Client: The target is the Fam-a protein of Plasmodium chabaudi.

Target sequence: MQSITFAFGSISNINSSNKKVKQQLSINTKESKQAKDVMAEALVFAYKYVQNTNDYKLYLKDDEGATLYFKRVNNTDIAKLELIIPNPDSYDGIINMLWNPNGEKNFDSSFIKGSFSRIYNKNLVIVQRRYKNSLGSGQIYYHALANKVEASKDKTIIVLTSSDMNDHDGATFKKYAYPIVEYVNPIVEYVNSFTPHIDSEDDIRNRHISKMYVNLVAFFIKKEVDSVKVTYISSIDYNASSYVSQYAVKNTTIKKILNIIKLRDIFKKE

Starting minibinder sequence: DDDDDDDEDIREFITLVLEVAFPDEEVQEELRDVILEHFGNDIDKIMEFLRAILSLPPEERERIERRIKEASAKRKR

Backbone model:
């Protein structure tokens, strides 16, 4: 209610033109332009990992249109899920569920809550999401830039990449973050300069809640004649203790992908 | 396995990135054509080129935009 209106400050009594002026100013701010550049860089990597099939190993293929691959890059796994949902009318519903900060409550049992911590425009935000921590205790959370890119009326791309702006005040860098950092080195300053001032709730600062990092997450959502094709790419650093086995980390990633496959059942045409 | 869809995806990807980097649609189209002509579907080379553009300060992007417009005007003469 108050975040969008408050973010633009006091508005004079000029009605719809004042709203458009404030939206344009938000889009044209230095922070908004940096966010767009960061997300364009993330989109470049998302396309690379969708298009380049080299070194992907098949992990799972079912007979209902789900295929999961894994690829190892610089000591981290990149997962690629191809998912066919045989209901072309589900296109908007899938996008809305994936974009909604709380949409995961419908398919991820570890999900606790989400919110938009900053809104640059309707398609570009900083999102916070919290989960039960399966690799430790308590909760785990991330902050990420999220961009919804409407490539055409029949194709939407949702890209997420973490910002360290809230993190370099108290976060420890992990080795797993470096693949995306190296590839976006010209933009690392932009990501690190984002809004050191997104004050999360006091419990994040005061409760030692574990932080994870989205190196890259992308959903490529394409409406086809008889289906919606969802291609999901992820590289997630759970920031787990060095004593947590790599098997446990990979199993956590696999569980998240199995949750995404549930979209097929949620949006199934009767 | 669907090479034609890959070519359309690459063209789309280039366009989406160029829309962020350059406001002028004619520049976007000219540069996309140049990228496709020189790199084809070599995603790694296309990626490196687009990242180099994104790493430029705004004033350098404006200089590139001007050069592209000048080159396009000379070809149309």
């Amino acid at each position: 209610m108050q975040s969008i209106t408050f973010a633009f400050g006091s508005i004079s009594n000029i009605n719809s033109s004042n709203k458009k002026v404030k939206q344009q100013l938000s889009i044209n701010t230095k922070e908004s332009k940096q966010a767009k550049d960061v997300m364009a860089e993330a989109l470049v990597f998302a396309y690379k990992y969708v298009q380049n099939t080299n070194d992907y190993k098949l992990y799972l293929k079912d007979d209902e249109g789900a295929t999961l691959y894994f690829k190892r890059v610089n000591n981290t796994d990149i997962a690629k899920l191809e998912l066919i949902i045989p209901n072309p009318d589900s296109y908007d519903g899938i996008i809305n569920m994936l974009w909604n900060p709380n949409g995961e409550k419908n398919f991820d049992s570890s999900f606790i809550k989400g919110s938009f911590s900053r809104i640059y425009n309707k398609n570009l935000v900083i999102v916070q999401r919290r989960y039960k921590n399966s690799l430790g205790s308590g909760q785990i959370y991330y902050h990420a830039l999220a961009n919804k890119v409407e490539a055409s009326k029949d194709k939407t791309i949702i890209v997420l990449t973490s910002s360290d702006m809230n993190d370099h005040d108290g976060a420890t860098f992990k080795k797993y973050a470096y693949p995306i950092v190296e590839y976006v080195n010209p933009i690392v300053e932009y990501v690190n300069s984002f809004t050191p001032h997104i004050d999360s709730e006091d419990d994040i600062r005061n409760r030692h809640i574990s932080k994870m990092y989205v190196n890259l997450v992308a959903f490529f959502i394409k409406k086809e004649v008889d289906s919606v094709k969802v291609t999901y790419i992820s590289s997630i650093d759970y920031n787990a203790s060095s004593y947590v086995s790599q098997y446990a980390v990979k199993n956590t990633t696999i569980k998240k992908i199995l949750n995404i496959i549930k979209l097929r059942d949620i949006f199934k045409k009767e | 396995d669907d090479d034609d869809d890959d070519d359309e995806d690459i063209r789309e990807f280039i366009t989406l990135v160029l829309e962020v980097a350059f406001p002028d649609e004619e520049v976007q189209e000219e540069l996309r054509d140049v990228i496709l002509e020189h790199f084809g579907n070599d995603i790694d080379k296309i990626m490196e080129f687009l990242r180099a553009i994104l790493s430029l300060p705004p004033e350098e992007r404006e200089r590139i935009e001007r050069r592209i417009k000048e080159a396009s005007a000379k070809r149309k003469r």

Consultant: Every structure and binding outcome here is a prediction from modelled complexes, not a measurement.

Client: The first round is E12Y+L50A+R51K. Binder Glu12 touches target Tyr47, Ala151 and Lys155, Leu50 has no steady partner, and Arg51 lies against target Glu41, Val44 and Phe45. Would you expect this to destabilise the complex?

Consultant: Yes, it is likely greatly destabilised, with no reliable placement for the binder. Glu12 and Arg51 form salt bridges to target Lys155 and Glu41, so disturbing them may matter, but the mutations cannot be separated.

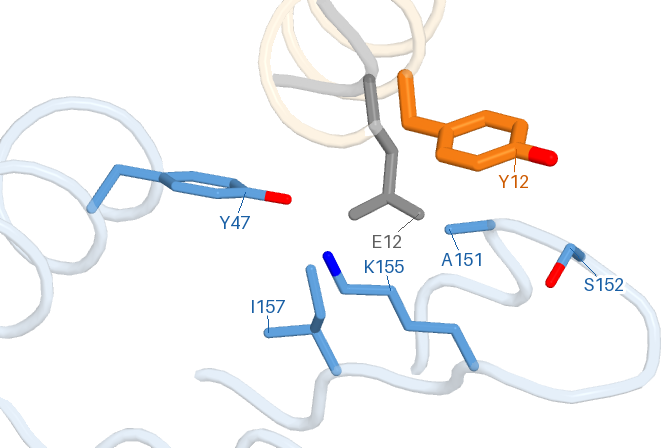
E12Y near target Tyr47, Ala151 and Lys155, with the old side chain gray, the new one orange and target residues blue. The close-ups each come from a single predicted structure, whose polar contacts are dashed; only those that persist from model to model count as bonds in the text.

Client: Binder Ile43, in helix 3, makes no lasting target contact. Say whether I43F raises binding.

Consultant: It does, greatly, in the prediction. The binder shifts, and Phe43 rests against target Tyr47, Lys48 and Gln51. The larger ring probably reaches surface that isoleucine cannot. I43F joins the parent sequence.

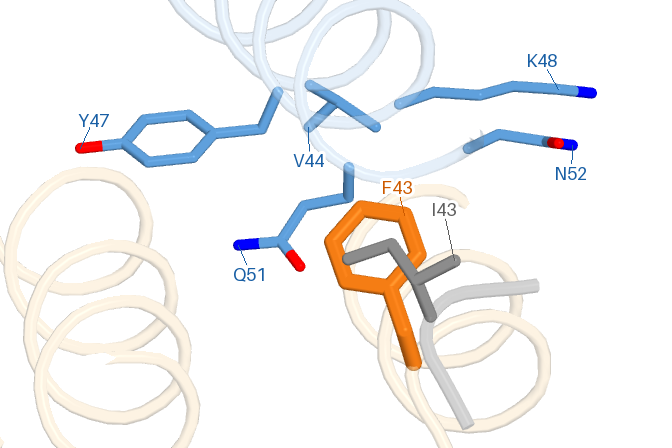
I43F beside target Tyr47, Lys48 and Gln51.

Client: Binder Asp6 grazes target Gln51, Phe13 contacts target Val44 and Tyr47, and Arg51 pairs with target Glu41. Tell me plainly whether D6I+F13E+R51G helps or harms.

Consultant: It harms predicted binding badly. The binder sits differently, with Ile6 against target Glu150, Ser152 and Lys153, while Glu13 and Gly51 only brush the target. Stripping large side chains from around target Val44 is a plausible cause.

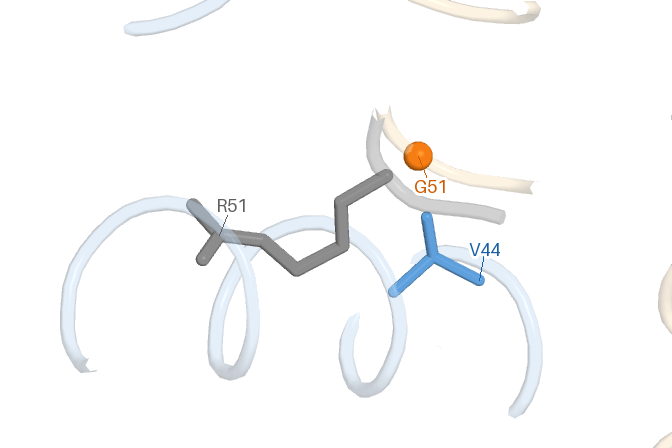
R51G near target Val44, with the old binder laid onto the new pose.

Client: Binder Val17 skims target Val44, Met47 covers target Val44, Phe45 and Lys48, and Leu56 has no steady partner. What consequence does V17I+M47L+L56M have?

Consultant: Predicted binding becomes weaker. Ile17 gains contact with target Ala40, Leu43 and Val44, and Met56 stays unengaged. Leu47 loses target Phe45, however, and binder Arg51 no longer leans on target Glu41. Methionine's flexible reach may suit this spot better.

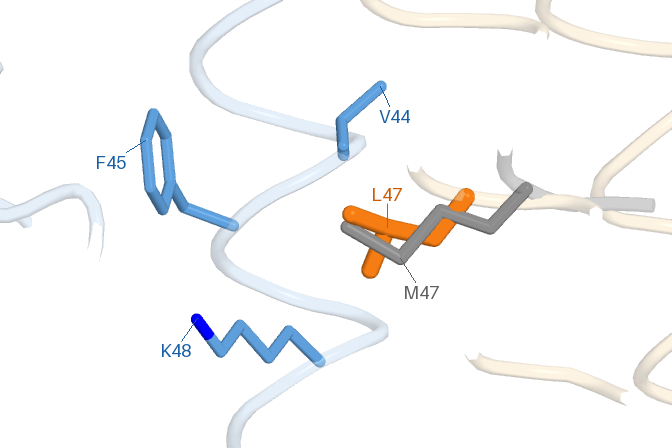
M47L beside target Val44, Phe45 and Lys48.

Client: Binder Arg51 spans target Glu41, Val44 and Phe45. Could you check whether R51V alone gives the target a stronger partner than the parent sequence?

Consultant: No, a weaker one is predicted. The binder adopts another pose, with Val51 against target Val44, Tyr47 and Lys48. Arginine's length and salt bridge probably help hold this parent in position.

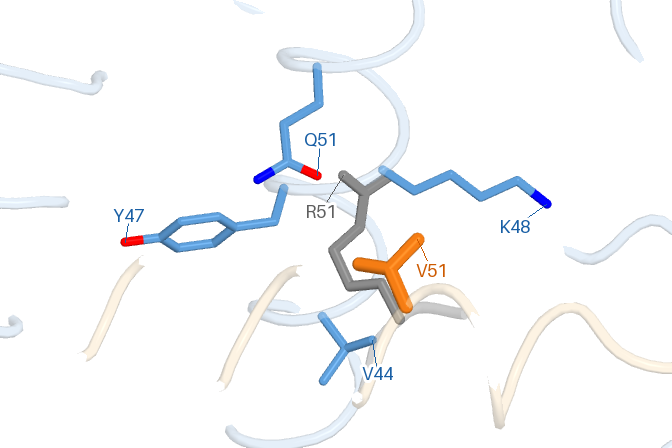
R51V near target Val44, Tyr47 and Lys48, with the old binder laid onto the new pose.

Client: Binder Phe13 and Arg51 both touch target Val44. Would you expect F13L+R51Y to destabilise the complex?

Consultant: Yes, severe destabilisation is likely. In a changed pose, Leu13 meets target Ala40 and Leu43 instead of Val44 and Tyr47. Tyr51 keeps target Val44 and Phe45 and hydrogen-bonds to Lys48, but apparently this cannot offset losing the phenylalanine ring, the salt bridge, or both.

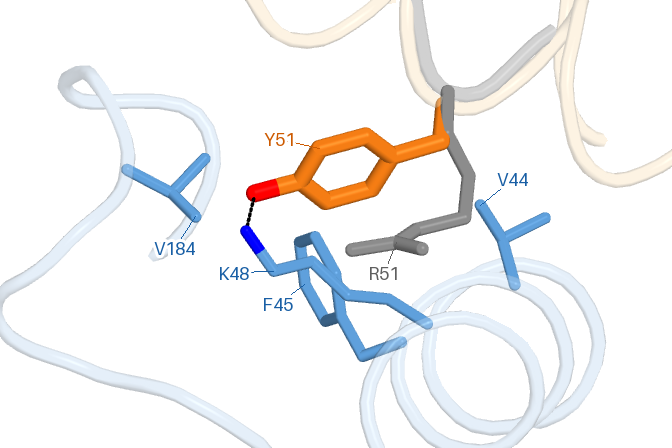
R51Y beside target Val44, Phe45 and Lys48, with the old binder laid onto the new pose.

Client: Binder Pro57, in the loop before helix 4, has no steady target contact. Say whether P57I raises binding.

Consultant: It doesn't; predicted binding falls sharply, and no dependable pose emerges. Contacts don't explain this. Proline's rigid backbone may help set the turn between the helices.

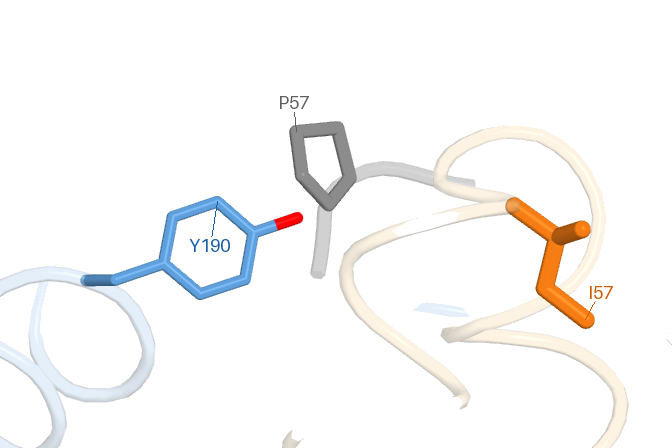
P57I near target Tyr190, with the variant laid onto the earlier design's pose.

Client: Binder Leu16 sits against target Leu43, Tyr47, Val149 and Ala151, and Ser55 against target Ile187. Does L16D+S55R help or harm?

Consultant: It helps, according to the prediction. Asp16 hydrogen-bonds to target Tyr47 and forms a salt bridge with Lys155, while Arg55 pairs with target Glu41. The binder shifts: its Val17 gains target Leu43 and Val44, and its Val20 gains Met39, though its Asp9 and Glu12 lose some contacts. Matching the charges on either side of the hydrophobic patch probably pays, and both mutations enter the parent sequence.

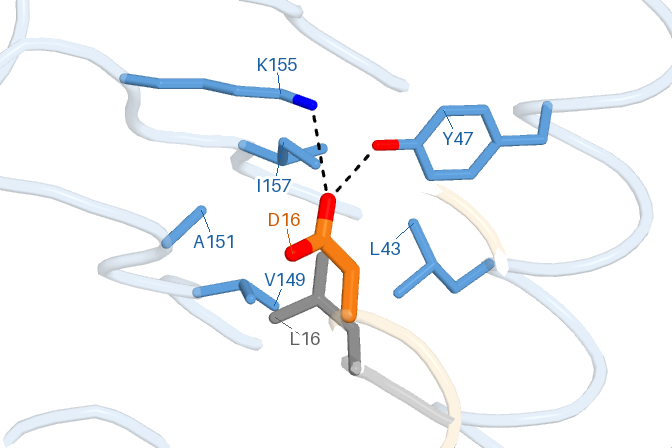
L16D beside target Leu43, Tyr47 and Lys155.

Client: Binder Arg61 forms a salt bridge with target Asp37, while Arg75 has no regular partner. What consequence does R61Q+R75K have?

Consultant: Essentially none; predicted binding is about the same. Gln61 hydrogen-bonds to target Lys33 and Asp37, the backbone of binder Ala21 also bonds to that lysine, and Lys75 stays free. The exchange seems even, so the parent stays.

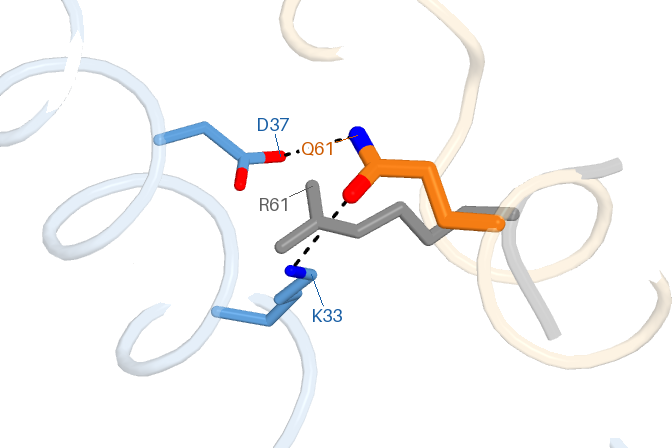
R61Q near target Lys33 and Asp37, with the old binder laid onto the new pose.

Client: Binder Phe43 touches target Tyr47, Lys48 and Gln51, and Leu50 touches target Val44. Does F43D+L50F give the target a stronger partner?

Consultant: No, a far weaker one in the model. Asp43 merely grazes target Gln51, while Phe50 keeps Val44. A new salt bridge from binder Glu62 to target Lys33 doesn't rescue it. Losing the ring at 43 is the likely cost, given its earlier benefit, though Phe50 may contribute.

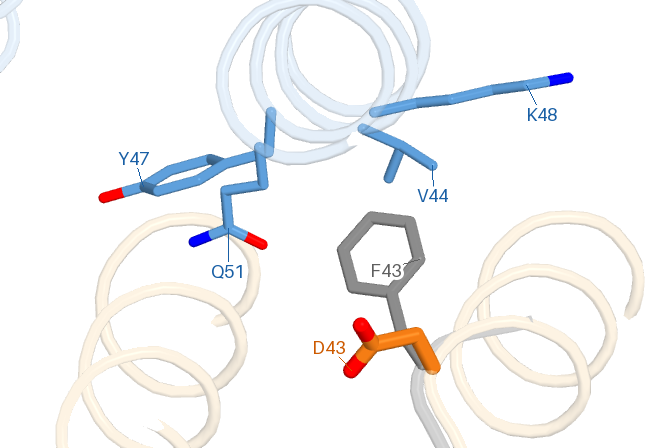
F43D beside target Tyr47, Lys48 and Gln51.

Client: Binder Thr15 has no steady partner, Val20 nestles against target Met39, Ala40 and Val149, and Arg55 pairs with target Glu41. Would you expect T15D+V20I+R55T to destabilise the complex?

Consultant: Yes, probably drastically, and the binder's position becomes uncertain. Threonine cannot keep the salt bridge, and isoleucine may crowd valine's niche, but neither is isolated.

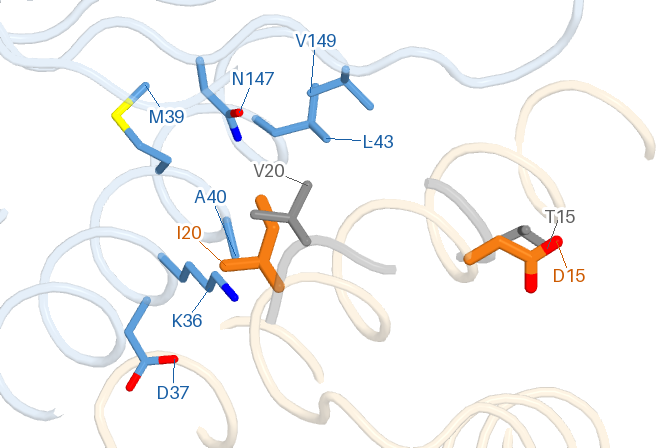
V20I and T15D near target Met39, Ala40 and Val149, with the variant laid onto the earlier design's pose.

Client: Binder Pro23 and Pro58 lack steady target contacts, and Arg61 pairs with target Asp37. Say whether P23D+P58I+R61Q raises binding.

Consultant: It does, by prediction. The binder shifts, Asp23 forms a salt bridge with target Lys36, and Ile58 lies along target Lys33 and Gln34. Gln61 and the binder's Ala21 backbone make the hydrogen bonds seen before. Since R61Q brought no gain earlier, the proline replacements may supply the benefit by engaging more of the target helix. All three are carried forward.

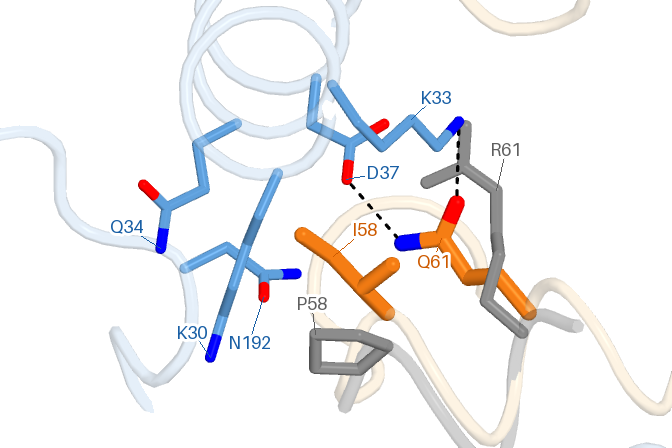
P58I and R61Q near target Lys33, Gln34 and Asp37, with the old binder laid onto the new pose.

Client: Binder Asp1 and Ile68 don't engage the target, while Arg51 still spans target Glu41, Val44 and Phe45. Plainly, does D1S+R51V+I68A help or harm?

Consultant: Neither, really, in the model, so the parent stays. Ser1 and Ala68 remain unengaged. In a shifted pose, Val51 touches only target Glu41, and binder Met47 loses target Phe45. R51V hurt an earlier parent; perhaps binder Arg55, now also pairing with target Glu41, cushions the loss.

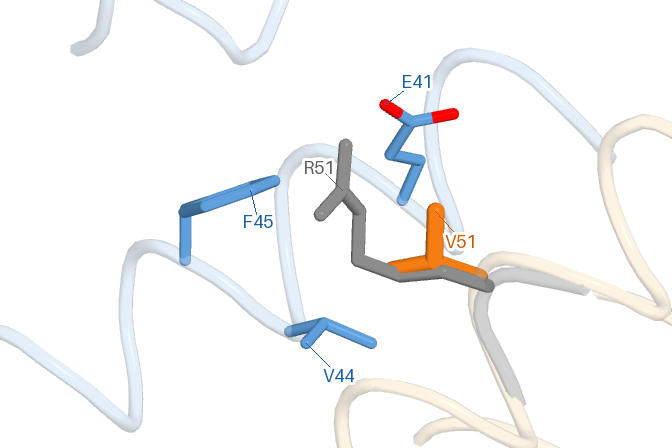
R51V beside target Glu41, Val44 and Phe45.

Client: Binder Val20 fits against target Met39, Ala40 and Val149, and Glu60 has no steady partner. What consequence does V20Y+E60N have?

Consultant: Predicted binding becomes much weaker, with no trustworthy pose. Tyrosine is probably too bulky there, which would fit the round containing V20I, though both rounds include other mutations.

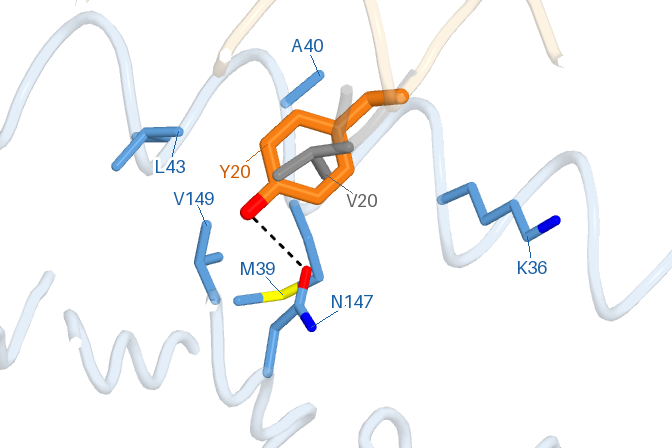
V20Y beside target Met39, Ala40 and Val149.

Client: Binder Leu50 and Arg51 both contact target Val44. Could you check whether L50N+R51V makes a stronger partner?

Consultant: No, the prediction is a weaker one. Asn50 hardly reaches target Val44, Val51 keeps only Glu41, and binder Met47 again loses Phase with the target's Phe45 ring. As this parent tolerated R51V in other company, the polar asparagine beside a hydrophobic surface is the likelier cause.

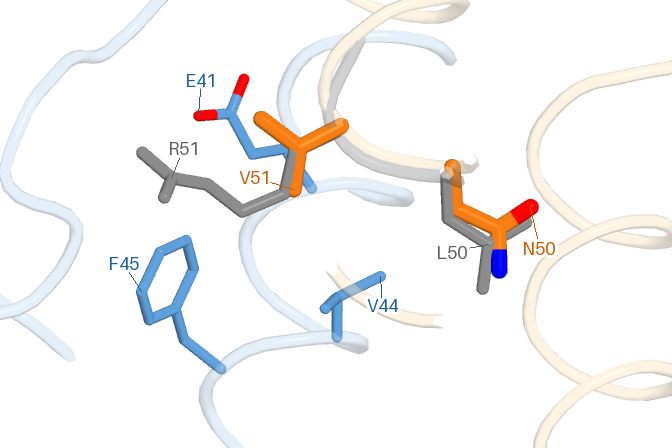
R51V and L50N near target Glu41, Val44 and Phe45.

Client: Binder Val34 and Arg67 have no lasting target contacts, while Arg55 pairs with target Glu41 and leans on Tyr190. Would you expect V34L+R55S+R67I to destabilise the complex?

Consultant: Yes, heavy destabilisation is likely, and the binder finds no reliable position. Serine is short and uncharged, so losing Arg55's interactions may be responsible, although the other mutations could disturb the binder's fold.

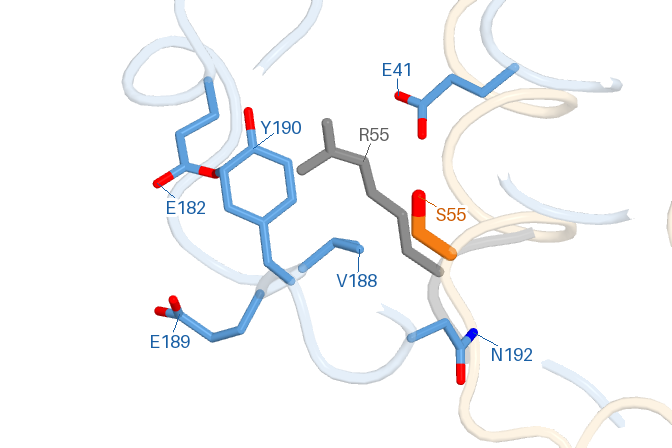
R55S near target Glu41 and Tyr190, with the variant laid onto the earlier design's pose.

Client: Which design is best overall?

Consultant: The one carrying L16D+P23D+I43F+S55R+P58I+R61Q. It is predicted to bind far better than the start, with a confidently modelled interface.

Final sequence: DDDDDDDEDIREFITDVLEVAFDDEEVQEELRDVILEHFGNDFDKIMEFLRAILRLPIEEQERIERRIKEASAKRKR

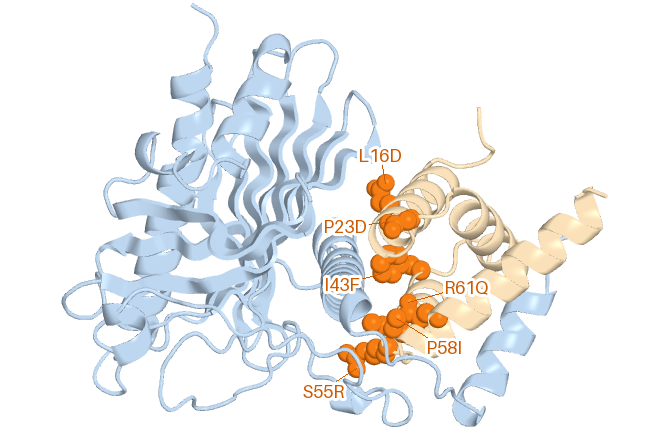
The whole final complex, with the target pale blue, the binder pale orange and side chains differing from the start as orange spheres.

Client: What does this target want from a binder?

Consultant: The predictions favor hydrophobic cover over the target helix around Val44 and Tyr47, supplied by binder Phe13, Val17, Met47, Leu50 and especially an aromatic ring at 43. Compact binder Val20 suits the niche by target Ala40, and Ile58 extends the cover to target Lys33 and Gln34.

Around that patch, they favor complementary charges: acids at binder 12 and 16 for target Lys155, an acid at 23 for target Lys36, and arginines at 51 and 55 for target Glu41, with 51 more negotiable in the final design. At binder 61, glutamine or arginine can serve target Asp37.

They argue against replacing binder Pro57 with isoleucine and, less certainly because those mutations come in groups, against bulk at 20, polar side chains at 13, 43 or 50, and giving up Arg55.